Mutating a minibinder against a protein arginine phosphatase

The target was a low molecular weight protein arginine phosphatase from Bacillota: MEEVLNILFVCTGNTCRSVMAQGLFEKMWNEFPEKKIDIKAYSAGVGAVEGINASEEALEILRNEGIDLSHHRSSKVTKELVEKAHYIFTMTRIHKDILLSLYPEAREKIRLFPEYAGMNGREISDPYGRGLENYRLIAGEIKEALKEIMARLNIVGNKDKMLE

The starting binder had 71 residues: MSEEDIEFIIEAFEKADELAKRLKGGNPEKRRAFEGLFRYFAKAIDRGGPDGFREDIAAIIRKLEELVEEQ

Backbone model:
Amino acid sequence: MEEVLNILFVCTGNTCRSVMAQGLFEKMWNEFPEKKIDIKAYSAGVGAVEGINASEEALEILRNEGIDLSHHRSSKVTKELVEKAHYIFTMTRIHKDILLSLYPEAREKIRLFPEYAGMNGREISDPYGRGLENYRLIAGEIKEALKEIMARLNIVGNKDKMLE
Amino acid sequence: MSEEDIEFIIEAFEKADELAKRLKGGNPEKRRAFEGLFRYFAKAIDRGGPDGFREDIAAIIRKLEELVEEQ
């Protein structure tokens, strides 16, 4: 596969939700059968401060899945990332609105993550400060959305990449 | 959310980033406190609640400023 579909997961700080989404995607996509394209996942935050570690709870959730992101450092959304991405998946509508304000030219790439997964009316809430069980619940919601998105991207994403 | 609210949030992000840069090289306890406050700052923005939203964000920014000023 010579071409790679780039997807970007976005939350506020790039320490919880977008990190979990990236890590879970990488594991689940590695295990996904009959891939028709190559997909690479990134994560960033609309208000991230560079170089902050993922939250301890996010790292624990990921470790229980066999994923080690202890070296993750938070990154800001940049114009370069937005241009590289074929799809940008935001955790909430506020994140989407902020990106639309900052990068109006990328409007067609910016999608509400659960909505693109067919989970209309839903958002991926911030688990921070509510304990490990809340992180598990949010990770479960992320996995549910990822399952739908992977199947969709494997078909639609390949066509979109070829047309662009 | 209104364009003014979005602009307020973007400005708050820029301020938090400036403060983080000024804290670079601080002692580990101060850095940990900053990261904790920043995560609550990010959480407040993410919720976008109607009652005192802007005041909550401003208060967290003031606490971040105090932390950076080496109190």

The site combined target loops, carrying Thr12 to Thr15, Val46 to Ser55, Lys76, Asp126 and Tyr128, with helical residues including Arg17, His95, Ile98 and Leu102. Two binder helices lay against it. All structures and binding changes were computed, not measured in the lab. Each trial mutated the current lead, initially the starting design.

Trial 1 made F38W, where binder Phe38 touched target Gly13, Ala48, Val49 and Ile52. The variant was predicted to bind about as tightly as the current lead and was not kept. Tryptophan retained target Ala48 and Val49 but exchanged the others for Gly47, apparently an even trade.

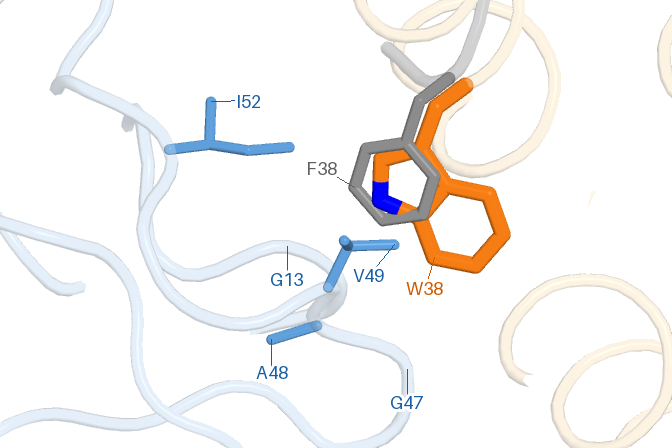
F38W, with the old side chain gray, the new one orange, and target Gly13, Gly47, Ala48, Val49 and Ile52 blue. Dashes in these pictures mark polar contacts in a single prediction; only those that persist from model to model count as bonds in the text.

Trial 2 combined I6Y/I10V/E35P/G48L. Binder Ile6 touched target Asp97 and Ile98, Ile10 met target Leu102, Glu35 met target Ile52, and Gly48 grazed target Ile94. Our model suggested that the set greatly hindered recognition. No reliable pose emerged; proline may have disrupted the second helix, but its effect was not isolated.

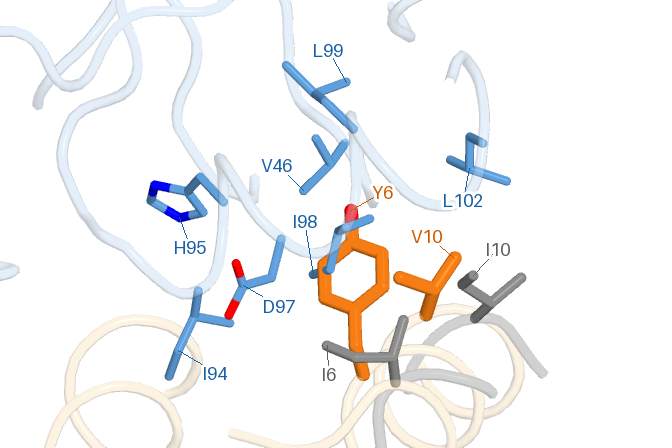
I6Y/I10V laid onto the earlier pose, near target Asp97, Ile98 and Leu102.

Trial 3 made I10F/D17N/R39F/I45A. Besides Ile10, this changed binder Asp17, salt-bridged to target Lys76, and Ile45, which brushed target Ile94. Binder Arg39 had hydrogen-bonded to the target's Asn53 backbone and touched its Ser55 and Tyr128. The set was predicted to be highly detrimental to binding. The binder could not be placed confidently, so contacts offered no explanation.

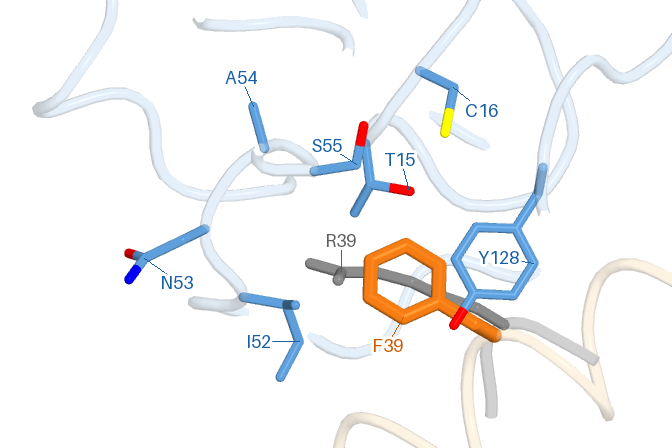
R39F near target Asn53, Ser55 and Tyr128.

Trial 4, M1E/F13R/F38D/R39G, changed binder Phe38 and Arg39 along with Met1, against target Ile94, and Phe13, against target Thr12, Val46, Gly47 and Ile98. This binder was expected to grip the target far worse. Its pose was uncertain, plausibly because charged groups replaced two well-packed aromatic rings.

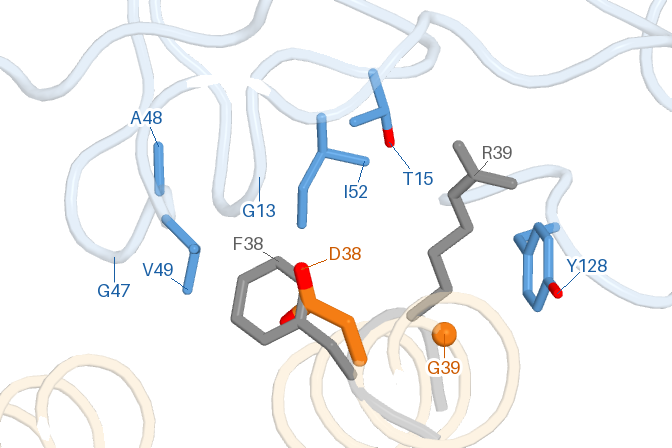
F38D/R39G laid onto the earlier pose, near target Val49, Ile52 and Tyr128.

Trial 5 made D46S. Binder Asp46 formed a salt bridge with target Arg17 and a hydrogen bond with target His95, while sitting near the target's like-charged Asp126. The modeled complex suggested looser binding. Serine hydrogen-bonded to target Thr12 and Arg17, so the lost charge pairing was probably worth more than any relief from repulsion.

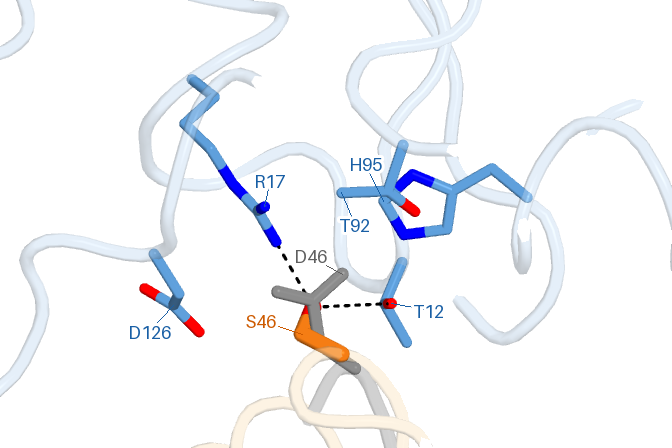
D46S among target Thr12, Arg17, His95 and Asp126.

Trial 6, D17N/R39L/R47A, changed the binder's partners for target Lys76 and Asn53, plus binder Arg47, which skimmed target Ile94. The variant was predicted to bind less tightly. Binder Asn17 hydrogen-bonded to the target's Ala48 backbone, Leu39 kept only target Tyr128, and Ala47 made no lasting contact. Binder Phe13, Phe38 and Lys43 also lost contacts. The missing polar links may have mattered, though no single mutation could be blamed.

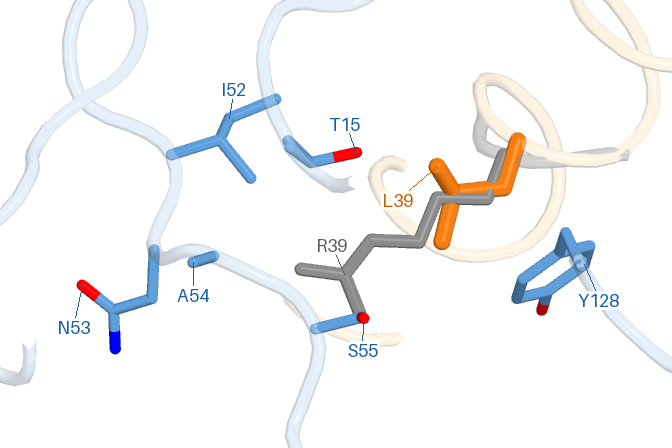
R39L near target Asn53, Ser55 and Tyr128.

Trial 7 made Y40L, where binder Tyr40 rested on target Tyr128. Our model suggested essentially unchanged recognition. Leucine had no consistent target contact, and binder Phe38 lost target Ile52, implying that the ring at position 40 contributed little.

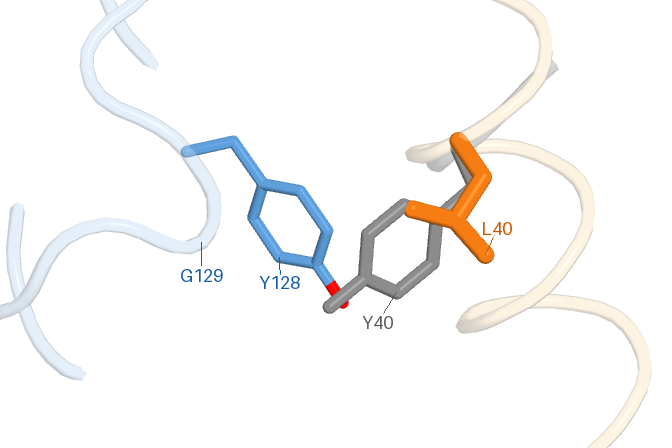
Y40L near target Tyr128 and Gly129.

Trial 8 made G36L at a binder glycine that scarcely reached target Tyr128. It was predicted to be roughly neutral for binding. Leucine also only grazed that tyrosine, so the added bulk probably bought little packing.

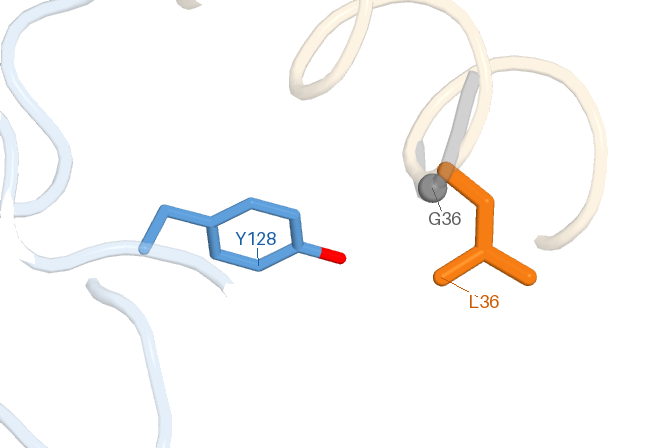
G36L near target Tyr128.

Trial 9 combined M1V/I6F/F38Y/K43N. Binder Met1 and Ile6 lay along the target's Ile94 to Ile98 stretch, and Phe38 against its Val49 loop. Binder Lys43 hydrogen-bonded to the backbones of target Asp126 and Tyr128. The computed grip was far worse. With no dependable pose, the cause stayed unresolved.

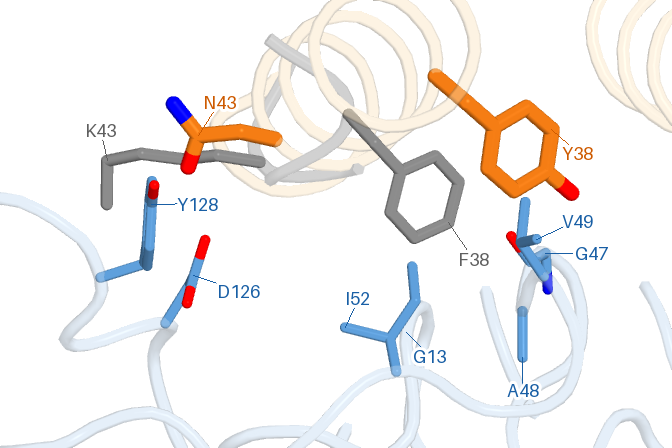
F38Y/K43N near target Val49, Ile52, Asp126 and Tyr128.

Trial 10, D17Y, changed the binder's salt-bridge partner for target Lys76. The modeled complex suggested that this loosened binding. Tyrosine lay against target Val49, Glu50 and Lys76, while binder Phe38 lost target Gly13 and Ile52. The new packing apparently did not repay those losses and the missing charge pair.

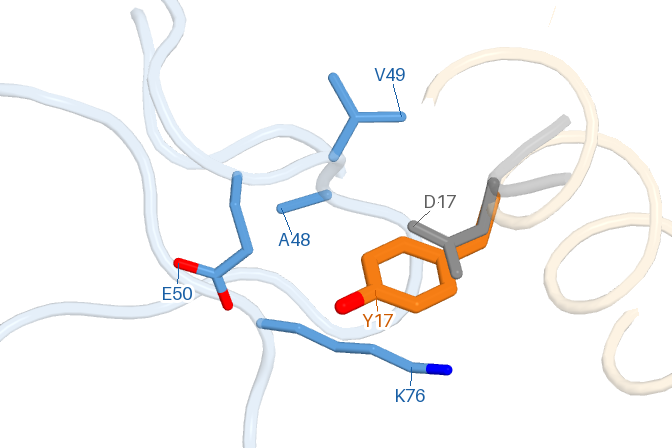
D17Y near target Val49, Glu50 and Lys76.

Trial 11 made I6K, where binder Ile6 touched target Asp97 and Ile98. The variant was predicted to bind less tightly. Lysine touched only target Asp97, without a salt bridge, although binder Ile45 gained target Thr12. This position probably suited a hydrophobic side chain better.

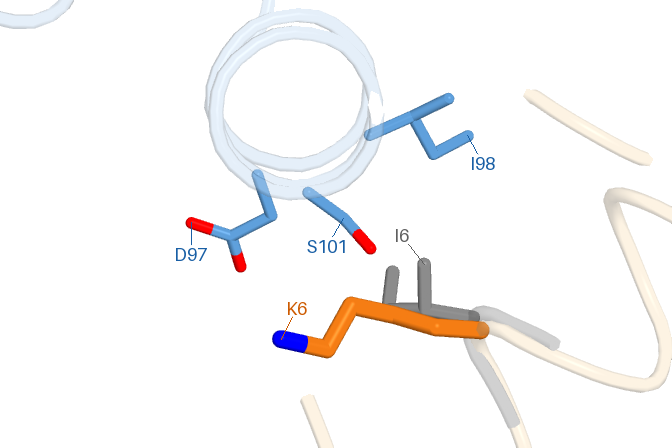
I6K near target Asp97, Ile98 and Ser101.

Trial 12, I6P/I10T/E35Q/F38M, changed two binder residues facing the target's Ile98 helix and two touching its Ile52. Our model suggested severely hindered recognition. No trustworthy pose resulted. Proline, which lacks a backbone hydrogen-bond donor, may have disturbed the first helix, but the other mutations could also have contributed.

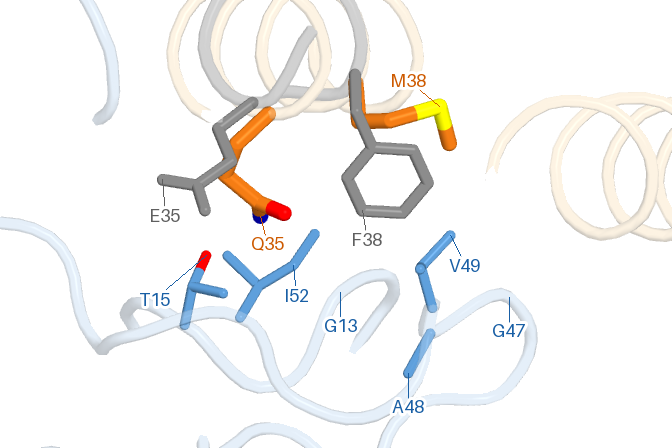
F38M/E35Q laid onto the earlier pose, near target Gly13, Val49 and Ile52.

Trial 13 made E35R/F38L/Y40F/D46T, at binder residues whose target partners included Ile52, Val49, Tyr128 and Arg17, respectively. It was predicted to be strongly detrimental. Binder Arg35 still touched target Ile52, but Leu38 kept only target Val49, and Phe40 and Thr46 had no stable partners. Binder Arg39 and Lys43 also lost hydrogen bonds to the target backbone. Much of the second helix's hold seemed to have gone.

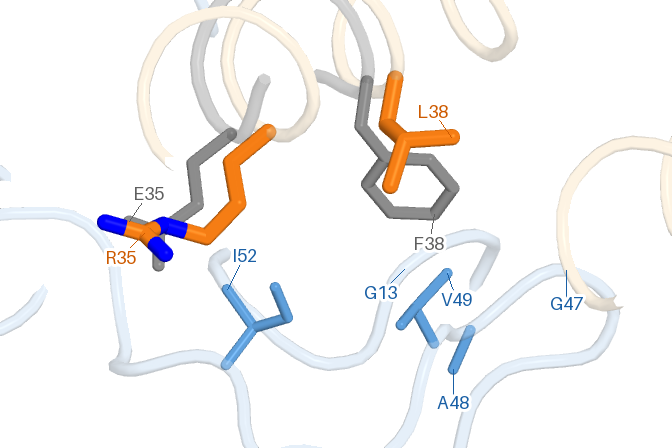
F38L/E35R near target Ala48, Val49 and Ile52.

Trial 14 made I10L, still on the starting design, where binder Ile10 touched target Leu102. This binder was predicted to grip the target better and became the current lead. Leucine kept that contact, while binder Ile6 moved from target Ile98 to Ser101 and binder Ile45 gained target Thr12. Leucine generally suits helices better than isoleucine, and its shape may have let the binder settle more snugly.

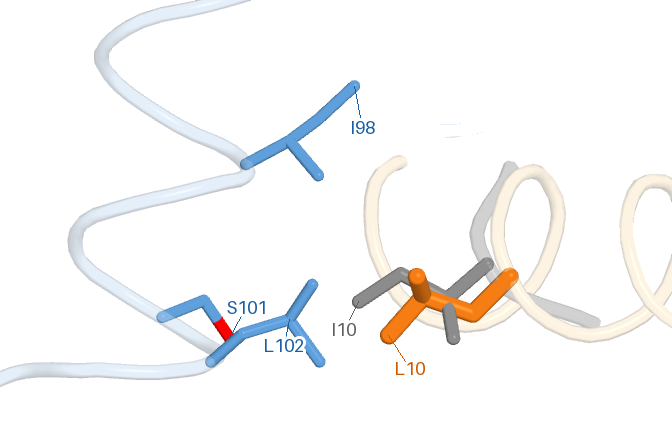
I10L near target Ile98, Ser101 and Leu102.

Trial 15 made D17P/E35Q/R39Y/K43H. Binder Asp17 paired with target Lys76, Glu35 touched target Ile52, and Arg39 and Lys43 bonded to the target backbone. The modeled complex suggested much looser binding than the current lead. Binder Tyr39 kept arginine's contacts and added target Thr15 and Ile52, while His43 hydrogen-bonded to target Asp126. However, binder Pro17 touched target Val49 in place of the salt bridge, Ile45 lost target Thr12, and Asp46 lost its bond to target His95. Proline within the first helix was a plausible cause.

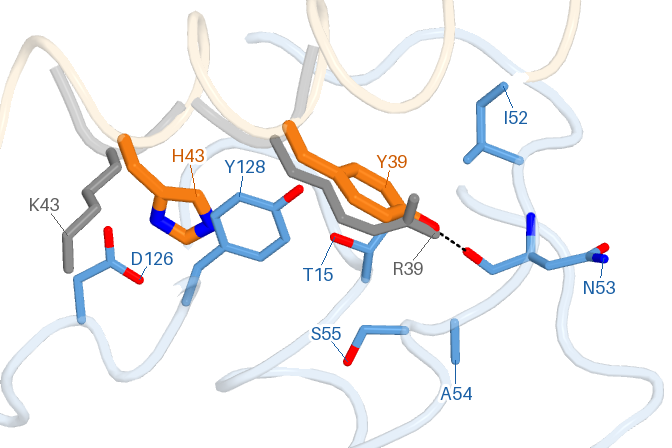
R39Y/K43H near target Thr15, Asn53, Asp126 and Tyr128.

Trial 16 made L10W/F13L/E35L/D46N, at binder residues whose target partners included Leu102, Val46, Ile52 and Arg17, respectively. The variant was predicted to bind far less tightly. Its placement was uncertain, though removing the charge at position 46 may have contributed, as with D46S.

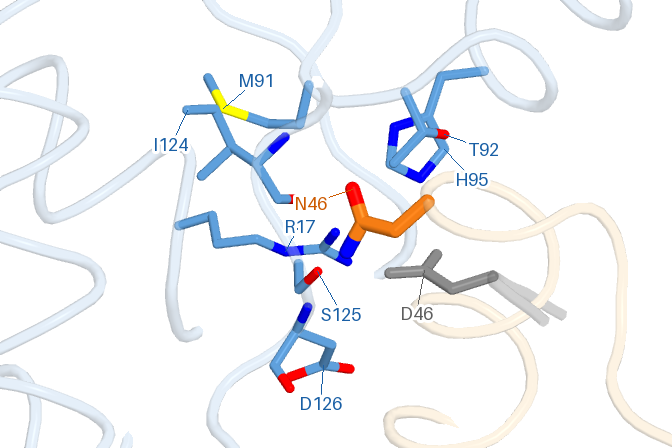
D46N laid onto the earlier pose, near target Arg17, His95 and Asp126.

Trial 17 made A20N/R39Y/K43H. Binder Ala20 touched target Val49, Arg39 bonded to the target's Asn53 backbone, and Lys43 to its Asp126 and Tyr128 backbones. Our model suggested enhanced recognition, and all three joined I10L in the current lead. Binder Asn20 kept target Val49 and hydrogen-bonded to the target's Glu50 backbone. Binder Tyr39 and His43 repeated their trial 15 contacts, both leaning on target Tyr128, while Glu35 gained target Asn53 and Phe38 gained target Thr15. Side chains that both pack and hydrogen-bond probably suited these loops, though none was tested alone. The contrast with trial 15 pointed to D17P, E35Q or the absence of A20N as the problem there.

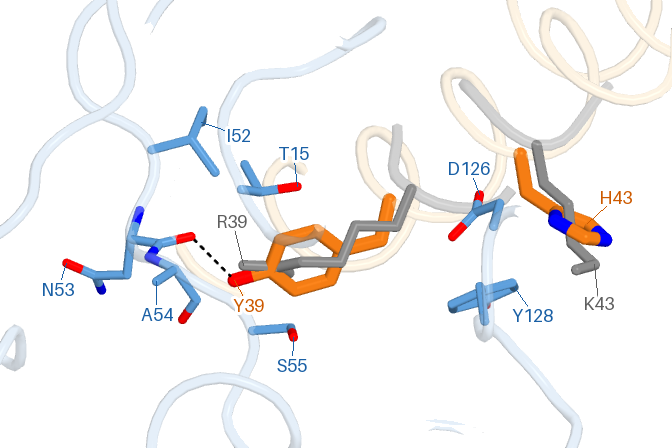
R39Y/K43H near target Ile52, Ser55, Asp126 and Tyr128.

Trial 18 made I6L/D17E/E35Q/Y40E. Binder Ile6 touched target Asp97 and Ser101, Asp17 paired with target Lys76, Glu35 engaged target Ile52 and Asn53, and Tyr40 touched target Tyr128. The set was predicted to be beneficial for binding and was kept. Binder Leu6 touched target Ile98 and Ser101, and Glu17 preserved the salt bridge. Binder Gln35 kept its packing and the bond to the target's Asn53 backbone, though not to that side chain, and Glu40 still met target Tyr128. Renewed hydrophobic packing or the longer acid at position 17 may have helped, but the credit could not be divided. The presence of E35Q here made D17P the stronger suspect in trial 15.

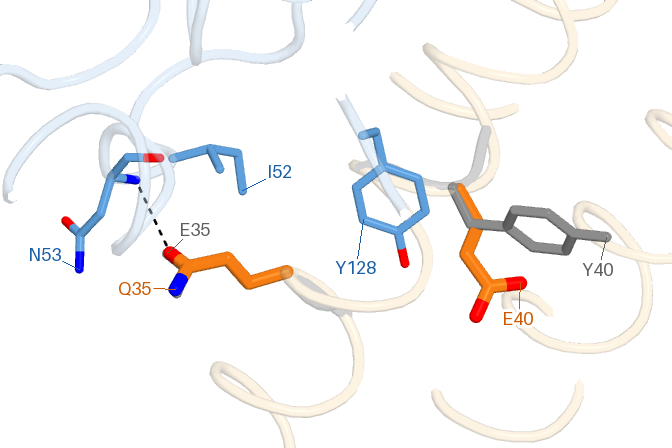
E35Q/Y40E near target Ile52, Asn53 and Tyr128.

The best design carried I6L/I10L/D17E/A20N/E35Q/R39Y/Y40E/K43H and was predicted to bind far better than the start, with a confidently modeled interface: MSEEDLEFILEAFEKAEELNKRLKGGNPEKRRAFQGLFYEFAHAIDRGGPDGFREDIAAIIRKLEELVEEQ

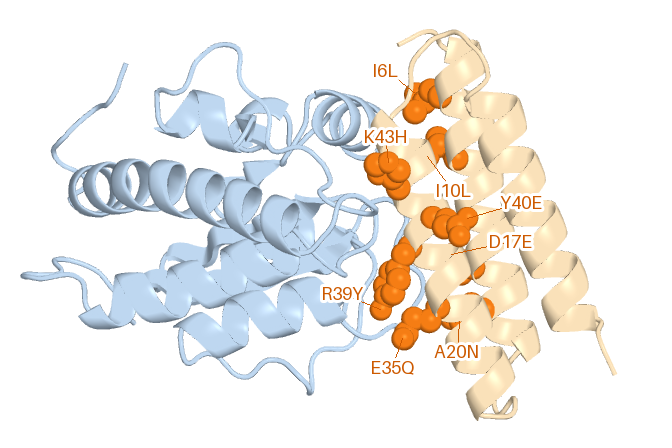
The whole final complex, with the target pale blue, the binder pale orange, and side chains that differ from the start as orange spheres.

On the binder's first helix, the predictions favored leucines at positions 6 and 10 against target Ile98, Ser101 and Leu102, with only Leu10's benefit shown in isolation. They also favored an acid at 17 for target Lys76. Binder Phe13 stayed packed between the target's loops and helix, and Asn20, gained as part of a group, reached the target's Glu50 backbone.

On the second helix, the predictions favored phenylalanine or tryptophan at 38 against target Ala48 and Val49, and aspartate at 46 for target Arg17 and His95. In company with Asn20, they favored binder Tyr39 and His43, polar rings that engaged target Asn53, Asp126 and Tyr128. Binder positions 36 and 40 appeared tolerant. The predictions argued against removing the negative charge at 17 or 46 and against lysine at 6. Less directly, since the evidence came from combined mutations, they disfavored charges at 13 and 38 and proline within either helix.